The target was a gamma-crystallin M2-like protein from Clupeocephala, a member of a family of structural proteins of the eye lens; the binder was a nanobody. The structures and outcomes below were all computed, not measured: they are plausible predictions, and none has been tested.

Target sequence: MGKIIFYEGRNFQGRHWECSSDCMDTFRHFNCCNSIRVSGGHWVAYEKPYYMGYQYILGPGEYPDYHCWMGFNNCIRSCQMFPPVLRQVIA

Starting binder sequence: EVQLVESGGGLVQTGGSLRLSCTASGSLAGLLGMGWYRQVPGTQYELVAGIQIFDFLIYEDSVKGRFTISRDNAKNTLYLQMNSLKPEDTGMYYCAGYNTRTSKASWGQGTQVTVSS

Structure prediction before any mutation:
Amino acid sequence: MGKIIFYEGRNFQGRHWECSSDCMDTFRHFNCCNSIRVSGGHWVAYEKPYYMGYQYILGPGEYPDYHCWMGFNNCIRSCQMFPPVLRQVIA
Amino acid sequence: EVQLVESGGGLVQTGGSLRLSCTASGSLAGLLGMGWYRQVPGTQYELVAGIQIFDFLIYEDSVKGRFTISRDNAKNTLYLQMNSLKPEDTGMYYCAGYNTRTSKASWGQGTQVTVSS
């Protein structure tokens, strides 16, 4: 079962939060993100809430600072499993 | 264990174009994405453009529509086509990649881009 873990500090330091499902707003869990661990699956981490802003695609592994996921900054405010779950459209 | 070599920098007038190349050699296993960074002396590196896993592209807002990142997998070469260059694009350009399996970053030596007004 795949998980993504967000850390406020670099090198997996400081406050962290573990996520195993889609999250529309990480505000309640952390203020900034400077390292990430992905135990399984692929994830999209978004710069802004509600899946907006820069989109960072992460596979399994350790990301000790935000340059490791090609981040422009330490802002991560939403995330979802990749590929995103598509809502079924009833025609 | 990946070696990256940049080329293609130079002096160009405002409005001009350059094409940067980054050739990778060595083991590419686990290297899931590559990008171009730039630095003006005394500042932090900033990402300019990158190719992420599954070939998803990312661009800094200031270069969108002017720069195009691409890759030739047969030649293990990453390209950055820079059009409509401006003086603020001046800097040392680095090719870099991160291997998530080994937790190691690889950086090239850099190639200078100078845009005169």

Residues were numbered sequentially along each chain as shown, not by an antibody scheme.

The site posed a mixed chemical problem. Strands and loops of the target presented nonpolar and aromatic side chains, among them Tyr56, Ile57, Tyr63, Met70, Phe72 and Phe82, beside exposed backbone polar groups from Gln55 to Glu62. A short helical stretch, His67 to Trp69, bordered them. A binder therefore had to cover greasy surface while supplying hydrogen bonds to the backbone. In the starting model, CDR2 of the binder lay over Ile57, Phe72 and Phe82, while Tyr98 and Thr100 of CDR3 reached the stretch from Pro60 to Pro64.

## Candidate 1: G35E + T100K

This candidate changed Gly35 in CDR1 and Thr100 in CDR3 of the binder. It was much less likely to bind than the starting design, by the model, and the starting design remained the reference. Gly35 had only grazed target Met70, whereas the Thr100 side chain had hydrogen-bonded to the backbone of Pro60 and packed against Tyr63. With both substitutions present, neither residue could be placed with confidence. Two charged side chains replacing small uncharged ones may have been poorly accommodated, but the pair could not be separated.

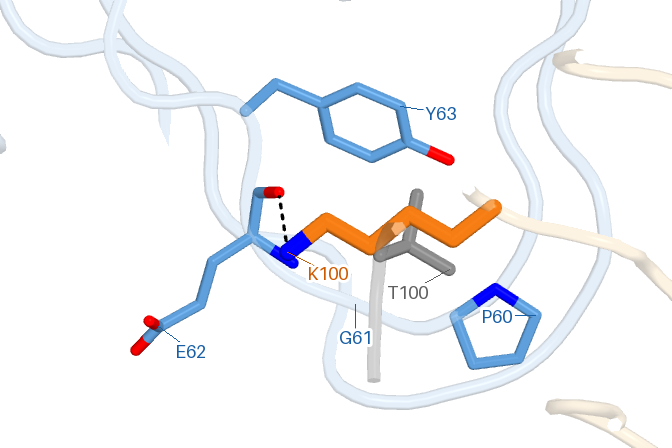
Close-up of T100K near target residues Pro60, Gly61, Glu62 and Tyr63, with the old side chain in gray, the new one in orange and the target's residues in blue. Dashes in these pictures mark polar contacts in a single prediction; the discussion ignores those that don't recur across predictions.

## Candidate 2: Y98L

The single substitution Y98L, in CDR3, was predicted to be very harmful, and the reference was unchanged. Tyr98 had hydrogen-bonded through its side chain to the backbone of Glu62 and packed against Glu62, Tyr63, Pro64 and Cys68. Leu98 kept only the packing on Cys68, and binder Gln52 also lost its contact with Met70. Leucine has neither a hydroxyl nor an aromatic ring, which probably explains much of the loss.

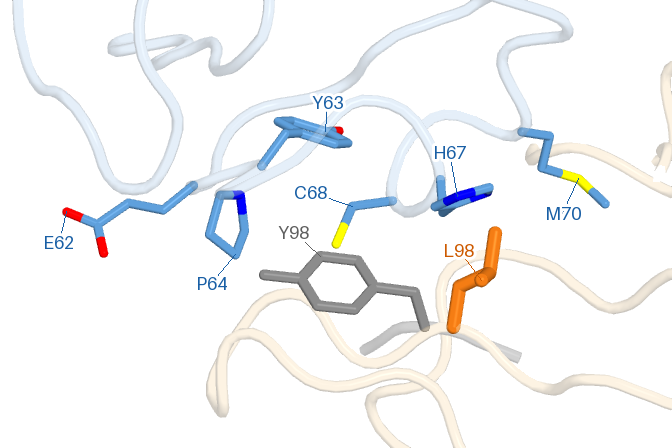
Close-up of Y98L beside target residues Glu62, Tyr63, Pro64, His67, Cys68 and Met70.

## Candidate 3: Y59R + T100K

Here Y59R, at the end of CDR2, accompanied T100K in CDR3. By the model the pair was much less likely to bind, so the starting design was kept. Residue 59 grazed target Tyr54 and Phe72 both before and after. Lys100 merely brushed Pro60, having lost threonine's backbone hydrogen bond and its packing on Tyr63. Binder Tyr37 gained packing on His67, while Gln52 lost Met70. The contact losses lay mostly at position 100, where a long charged chain perhaps suited the surface poorly, though Y59R could not be excluded as a cause.

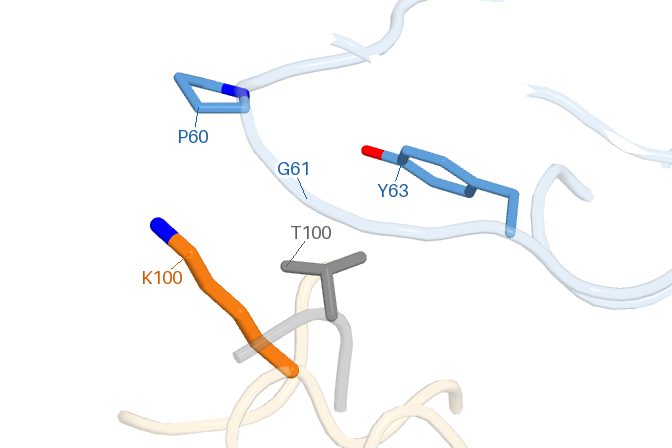
Close-up of T100K beside target residues Pro60, Gly61 and Tyr63.

## Candidate 4: I58L + T100V

I58L in CDR2 was combined with T100V in CDR3. The combination was predicted to be helpful and became the reference. Leu58 still packed on target Tyr56 and Phe72 but gave up Tyr54. Val100 lost the hydrogen bond to the Pro60 backbone, kept its packing on Tyr63 and added Gly61. Nonpolar valine may have suited this patch well enough to offset the lost bond, but the gain belonged to the pair and could not be divided.

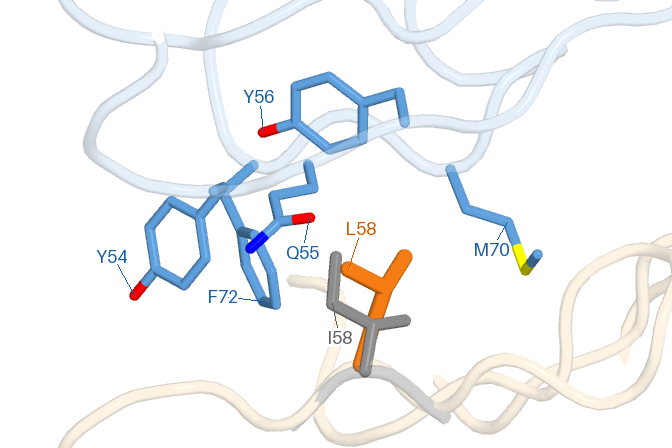
Close-up of I58L beside target residues Tyr54, Gln55, Tyr56, Met70 and Phe72.

## Candidate 5: A105L

A105L, late in CDR3, was tested alone. The model made it more likely to bind, and it was carried forward as the new reference. Ala105 had made no steady contact; Leu105 lightly touched target His67. Elsewhere, binder Leu32 came to pack on Tyr63, while Gln52 lost its packing on Ile57. A larger nonpolar side chain probably covered more surface, although contacts this slender did not fully account for the benefit.

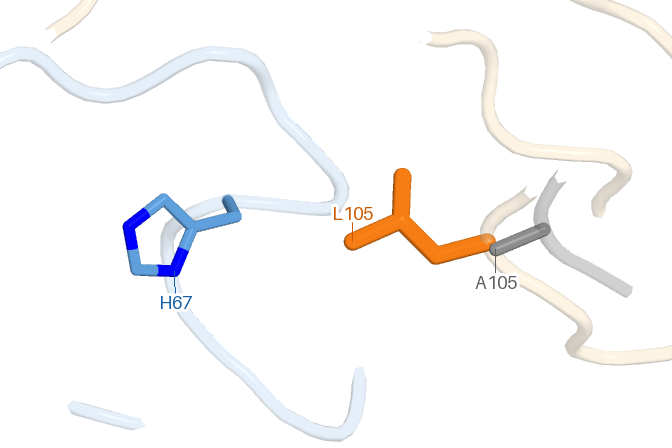
Close-up of A105L beside target residue His67.

## Candidate 6: L58V + Y98H

This candidate joined L58V in CDR2 to Y98H in CDR3. The pair was predicted to be very harmful, and the reference stood. Val58 kept Phe72 but lost Tyr56. His98 hydrogen-bonded to the backbone of Glu62 and Cys68 and still packed on Tyr63 and Cys68, but no longer on Pro64. Gln52 gained a hydrogen bond to the Trp69 backbone and packing on Tyr56; Ser103 gained packing on Glu62, and Val100 lost Gly61. The added polar contacts evidently did not compensate. Both new side chains were smaller, and reduced coverage is a possible reason.

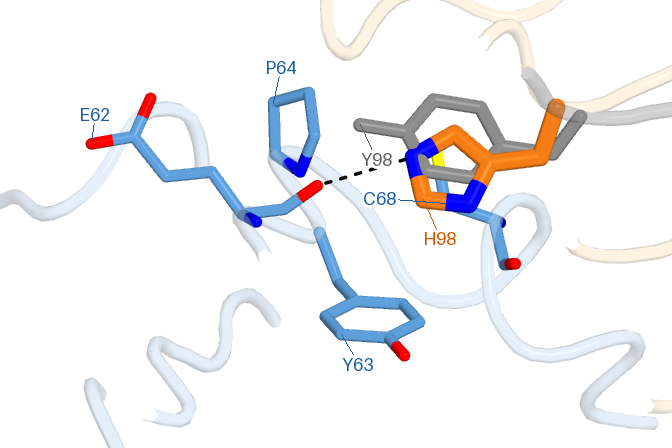
Close-up of Y98H beside target residues Glu62, Tyr63, Pro64 and Cys68.

## Candidate 7: F54Y

F54Y added a hydroxyl to an aromatic residue of CDR2. It was predicted to be harmless, about level with the reference, and was not carried forward. Phe54 had packed on target His42, Ile57 and Phe82; Tyr54 of the binder kept only Phe82, and Leu32 lost Tyr63. The contacts alone would have suggested a loss, so they did not explain the neutral result. The retained aromatic ring may have been what mattered.

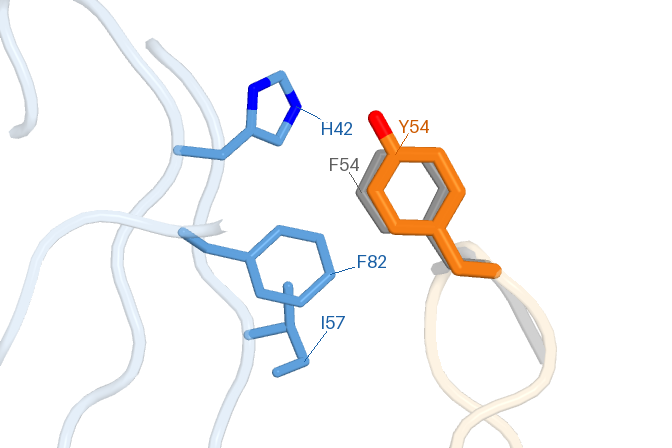
Close-up of F54Y beside target residues His42, Ile57 and Phe82.

## Candidate 8: Y98K + S103G

Y98K and S103G both fell in CDR3. Together they were much less likely to bind, by the model, and the reference was retained. Lys98 preserved the hydrogen bond to the Glu62 backbone and the packing on Tyr63, but lost Pro64 and Cys68. Residue 103 touched Glu62 only lightly in either form. Leu105 gained packing on His67, and Val100 lost Gly61. Lysine's lack of an aromatic ring was a likely contributor, with the share of S103G unresolved.

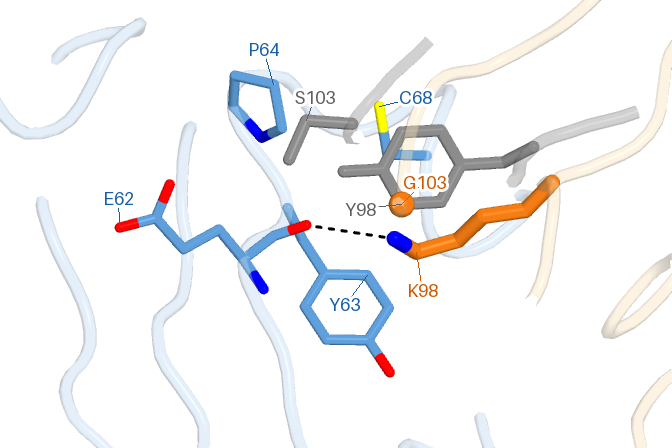
Close-up of Y98K and S103G beside target residues Glu62, Tyr63, Pro64 and Cys68.

## Candidate 9: L58I + L105G

L58I restored the original CDR2 residue, while L105G removed the side chain at position 105 in CDR3. The pair was predicted to be very harmful, leaving the reference in place. Ile58 kept Tyr56 and Phe72 and even regained Tyr54. Gly105 made no steady contact, and packing was lost from Leu32 on Tyr63 and from Tyr98 on Tyr63 and Pro64. Glycine offers no side chain to cover the surface and may have loosened the loop, but the effects were not isolated.

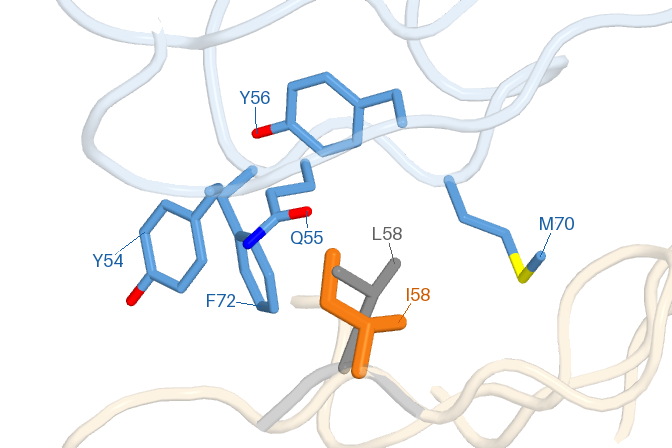
Close-up of L58I beside target residues Tyr54, Gln55, Tyr56, Met70 and Phe72.

## Candidate 10: I51F + L58V

I51F and L58V both altered CDR2. This candidate was much less likely to bind, by the model, and the reference did not change. Residue 51 only skimmed Met70 before and after. Val58 packed on Tyr54, having lost Tyr56 and Phe72, and Gln52 lost its hydrogen bond to the Ile57 backbone. New packing by Leu105 on Cys68 and Trp107 on His67 did not make up the difference. Valine's shorter side chain may have covered the patch less well, yet the bulk added at position 51 could also have contributed.

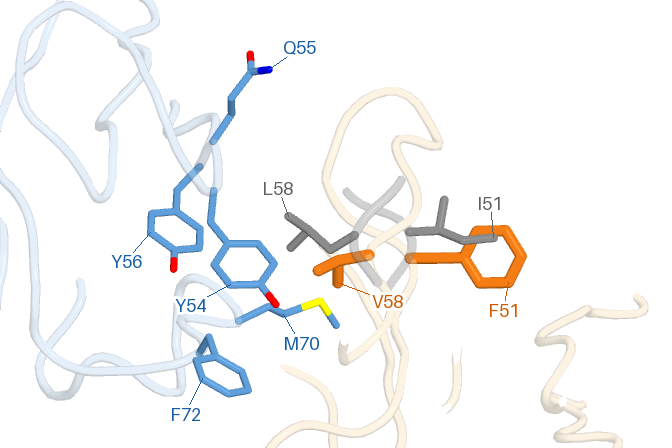
Close-up of L58V and I51F beside target residues Tyr54, Gln55, Tyr56, Met70 and Phe72.

## Candidate 11: Y98M

Y98M, again in CDR3, was tested alone. It was predicted to be very harmful, and the reference was kept. Met98 still packed on Tyr63 and Cys68, but the hydrogen bond to the Glu62 backbone and the packing on Pro64 disappeared. Val100 lost Gly61, while Leu105 gained His67. Methionine is long and nonpolar but has neither ring nor hydroxyl, so size alone apparently could not replace tyrosine.

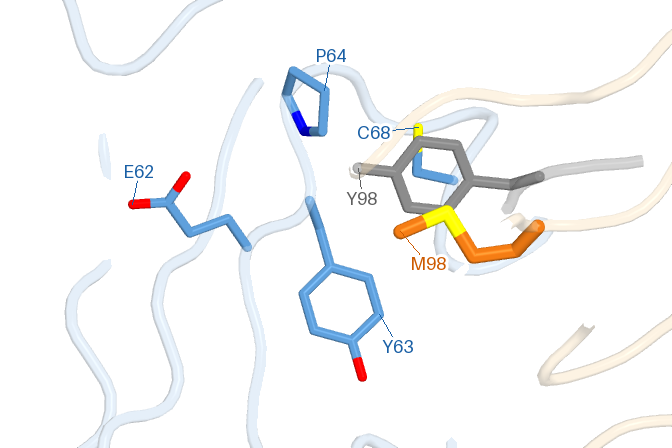
Close-up of Y98M beside target residues Glu62, Tyr63, Pro64 and Cys68.

## Candidate 12: G33Y + Y59L

G33Y in CDR1 was paired with Y59L in CDR2. The pair was predicted to be helpful and became the reference. Gly33 had only grazed Met70. Tyr33 hydrogen-bonded through its side chain to the Ile57 backbone and to Tyr63, and packed on Tyr63, Trp69 and Met70. Leu59 touched Tyr54 and Phe72 as lightly as tyrosine had. Tyr37 and Leu58 gained Met70; Gln52 exchanged Met70 for Ile57, and Leu32 lost Tyr63. Most new contacts came from Tyr33, whose ring and hydroxyl suited this mixed surface, but a share for Y59L remained possible.

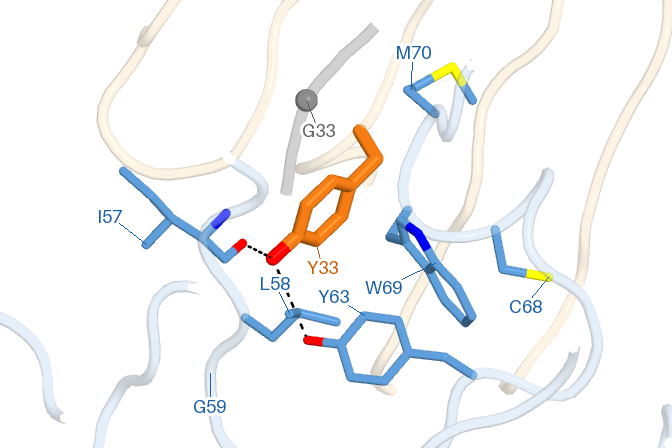
Close-up of G33Y beside target residues Ile57, Leu58, Gly59, Tyr63, Cys68, Trp69 and Met70.

## Candidate 13: Y33L

Y33L changed the CDR1 position alone. By the model it was less likely to bind, and the reference stayed. Leu33 packed only on Met70, losing the hydrogen bonds to Tyr63 and the Ile57 backbone along with the packing on Tyr63 and Trp69. Tyr37 gained a hydrogen bond to the His67 backbone and Ile53 gained Leu58, while Gln52 lost Ile57. Leucine could supply greasy contact but not tyrosine's polar group, a probable reason for the decline.

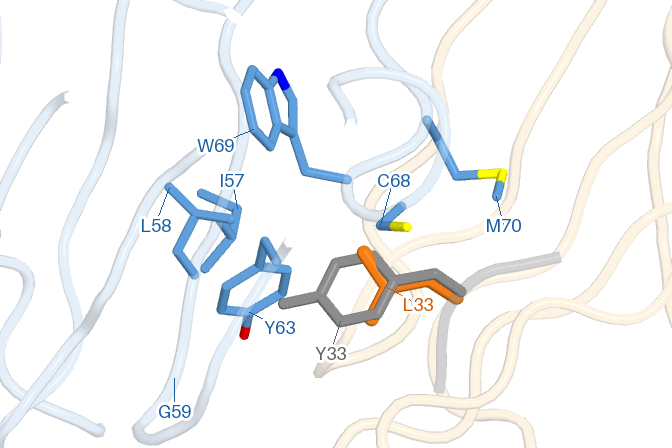
Close-up of Y33L beside target residues Ile57, Leu58, Gly59, Tyr63, Cys68, Trp69 and Met70.

## Candidate 14: Y33M

Y33M placed a longer nonpolar chain at the same position. It was predicted to be harmful, and the reference was unchanged. Met33 retained packing on Trp69 and Met70 but lost Tyr63 and the hydrogen bonds. Tyr37 traded its packing on Met70 for a hydrogen bond to the His67 backbone, and Gln52 regained Met70. The missing hydroxyl and ring again offered a consistent explanation.

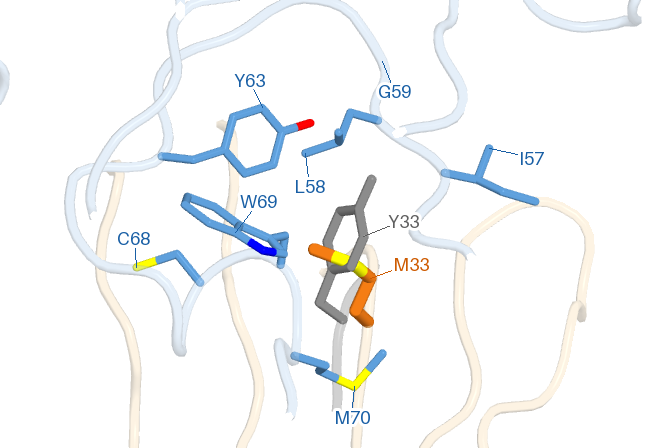
Close-up of Y33M beside target residues Ile57, Leu58, Gly59, Tyr63, Cys68, Trp69 and Met70.

## Candidate 15: Y33L + L59F

Y33L was combined with L59F in CDR2. The pair was less likely to bind, by the model, so the reference was retained. Leu33 packed on Trp69 and Met70 without tyrosine's hydrogen bonds or its contact with Tyr63. Phe59 brushed Tyr54 and Phe72 much as leucine had. Since Y33L alone had also been harmful, lost polar contact at position 33 was the likelier reason.

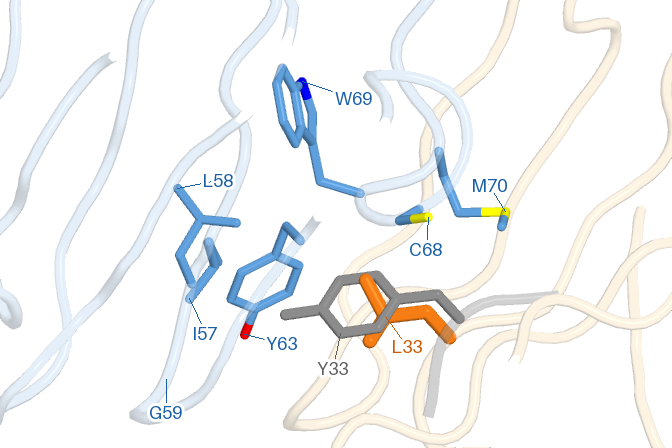
Close-up of Y33L beside target residues Ile57, Leu58, Gly59, Tyr63, Cys68, Trp69 and Met70.

## Candidate 16: Y33F + I53V

Y33F removed only the hydroxyl at position 33, and I53V shortened a CDR2 residue that had packed on Ile57. Together they were predicted to be very harmful, and the reference stood. Neither residue could be placed with confidence, so no contacts were available to explain the result. Loss of the hydroxyl was a plausible factor, but I53V was not separated from it.

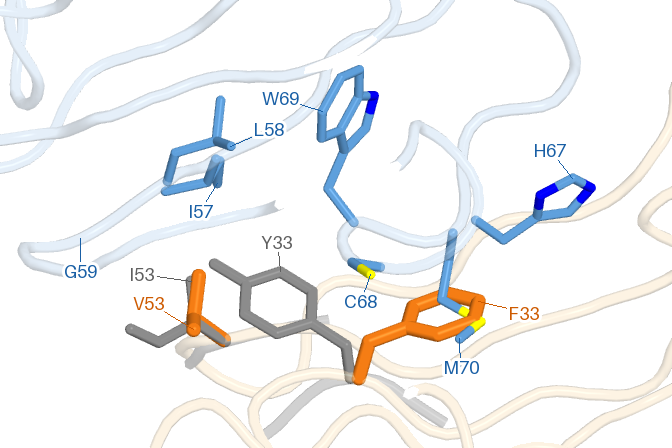
Close-up of Y33F and I53V, laid onto the earlier design's pose, beside target residues Ile57, Leu58, Gly59, His67, Cys68, Trp69 and Met70.

## Best design

The best design was candidate 12, carrying G33Y, I58L, Y59L, T100V and A105L relative to the start. It was much more likely to bind than the starting design, by the model, and its interface was modelled with confidence.

Final binder sequence: EVQLVESGGGLVQTGGSLRLSCTASGSLAGLLYMGWYRQVPGTQYELVAGIQIFDFLLLEDSVKGRFTISRDNAKNTLYLQMNSLKPEDTGMYYCAGYNVRTSKLSWGQGTQVTVSS

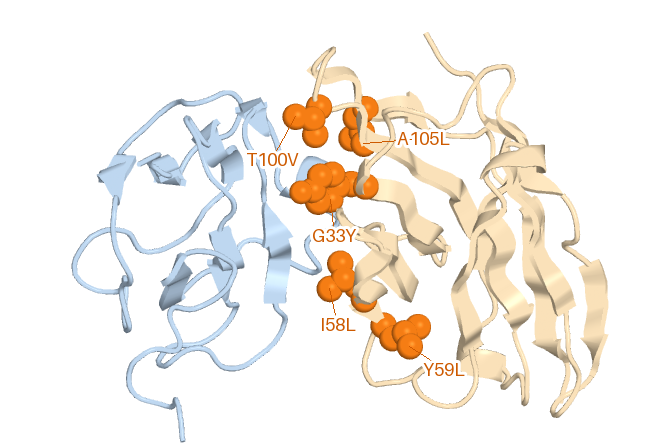
The whole final complex, with the target in pale blue, the binder in pale orange and the side chains that differ from the start shown as orange spheres.

## What this target wants from a binder

The predictions favored tyrosine at binder position 98, where it joined the Glu62 backbone to packing on Tyr63, Pro64 and Cys68. Leucine and methionine failed there alone, and histidine and lysine failed in pairs; keeping the hydrogen bond was not enough. Tyrosine was also favored at position 33, against Ile57, Tyr63, Trp69 and Met70. Leucine and methionine were weaker alone, and phenylalanine fared badly alongside I53V.

Nonpolar side chains suited the rest of the patch. Leucine at 58 served Tyr56, Met70 and Phe72, and valine there appeared only in harmful pairs. Valine at 100 lay against Gly61 and Tyr63, though its benefit was shared with I58L. Leucine at 105 helped alone near the helical stretch. An aromatic residue at 54 seemed sufficient, with or without a hydroxyl. Gln52, never substituted, hydrogen-bonded to the backbone of Gln55 and Ile57 in the final model and seems worth keeping.

The predictions advised against lysine at 98 or 100, glutamate at 35 and glycine at 105, with the caution that each was tested only in company.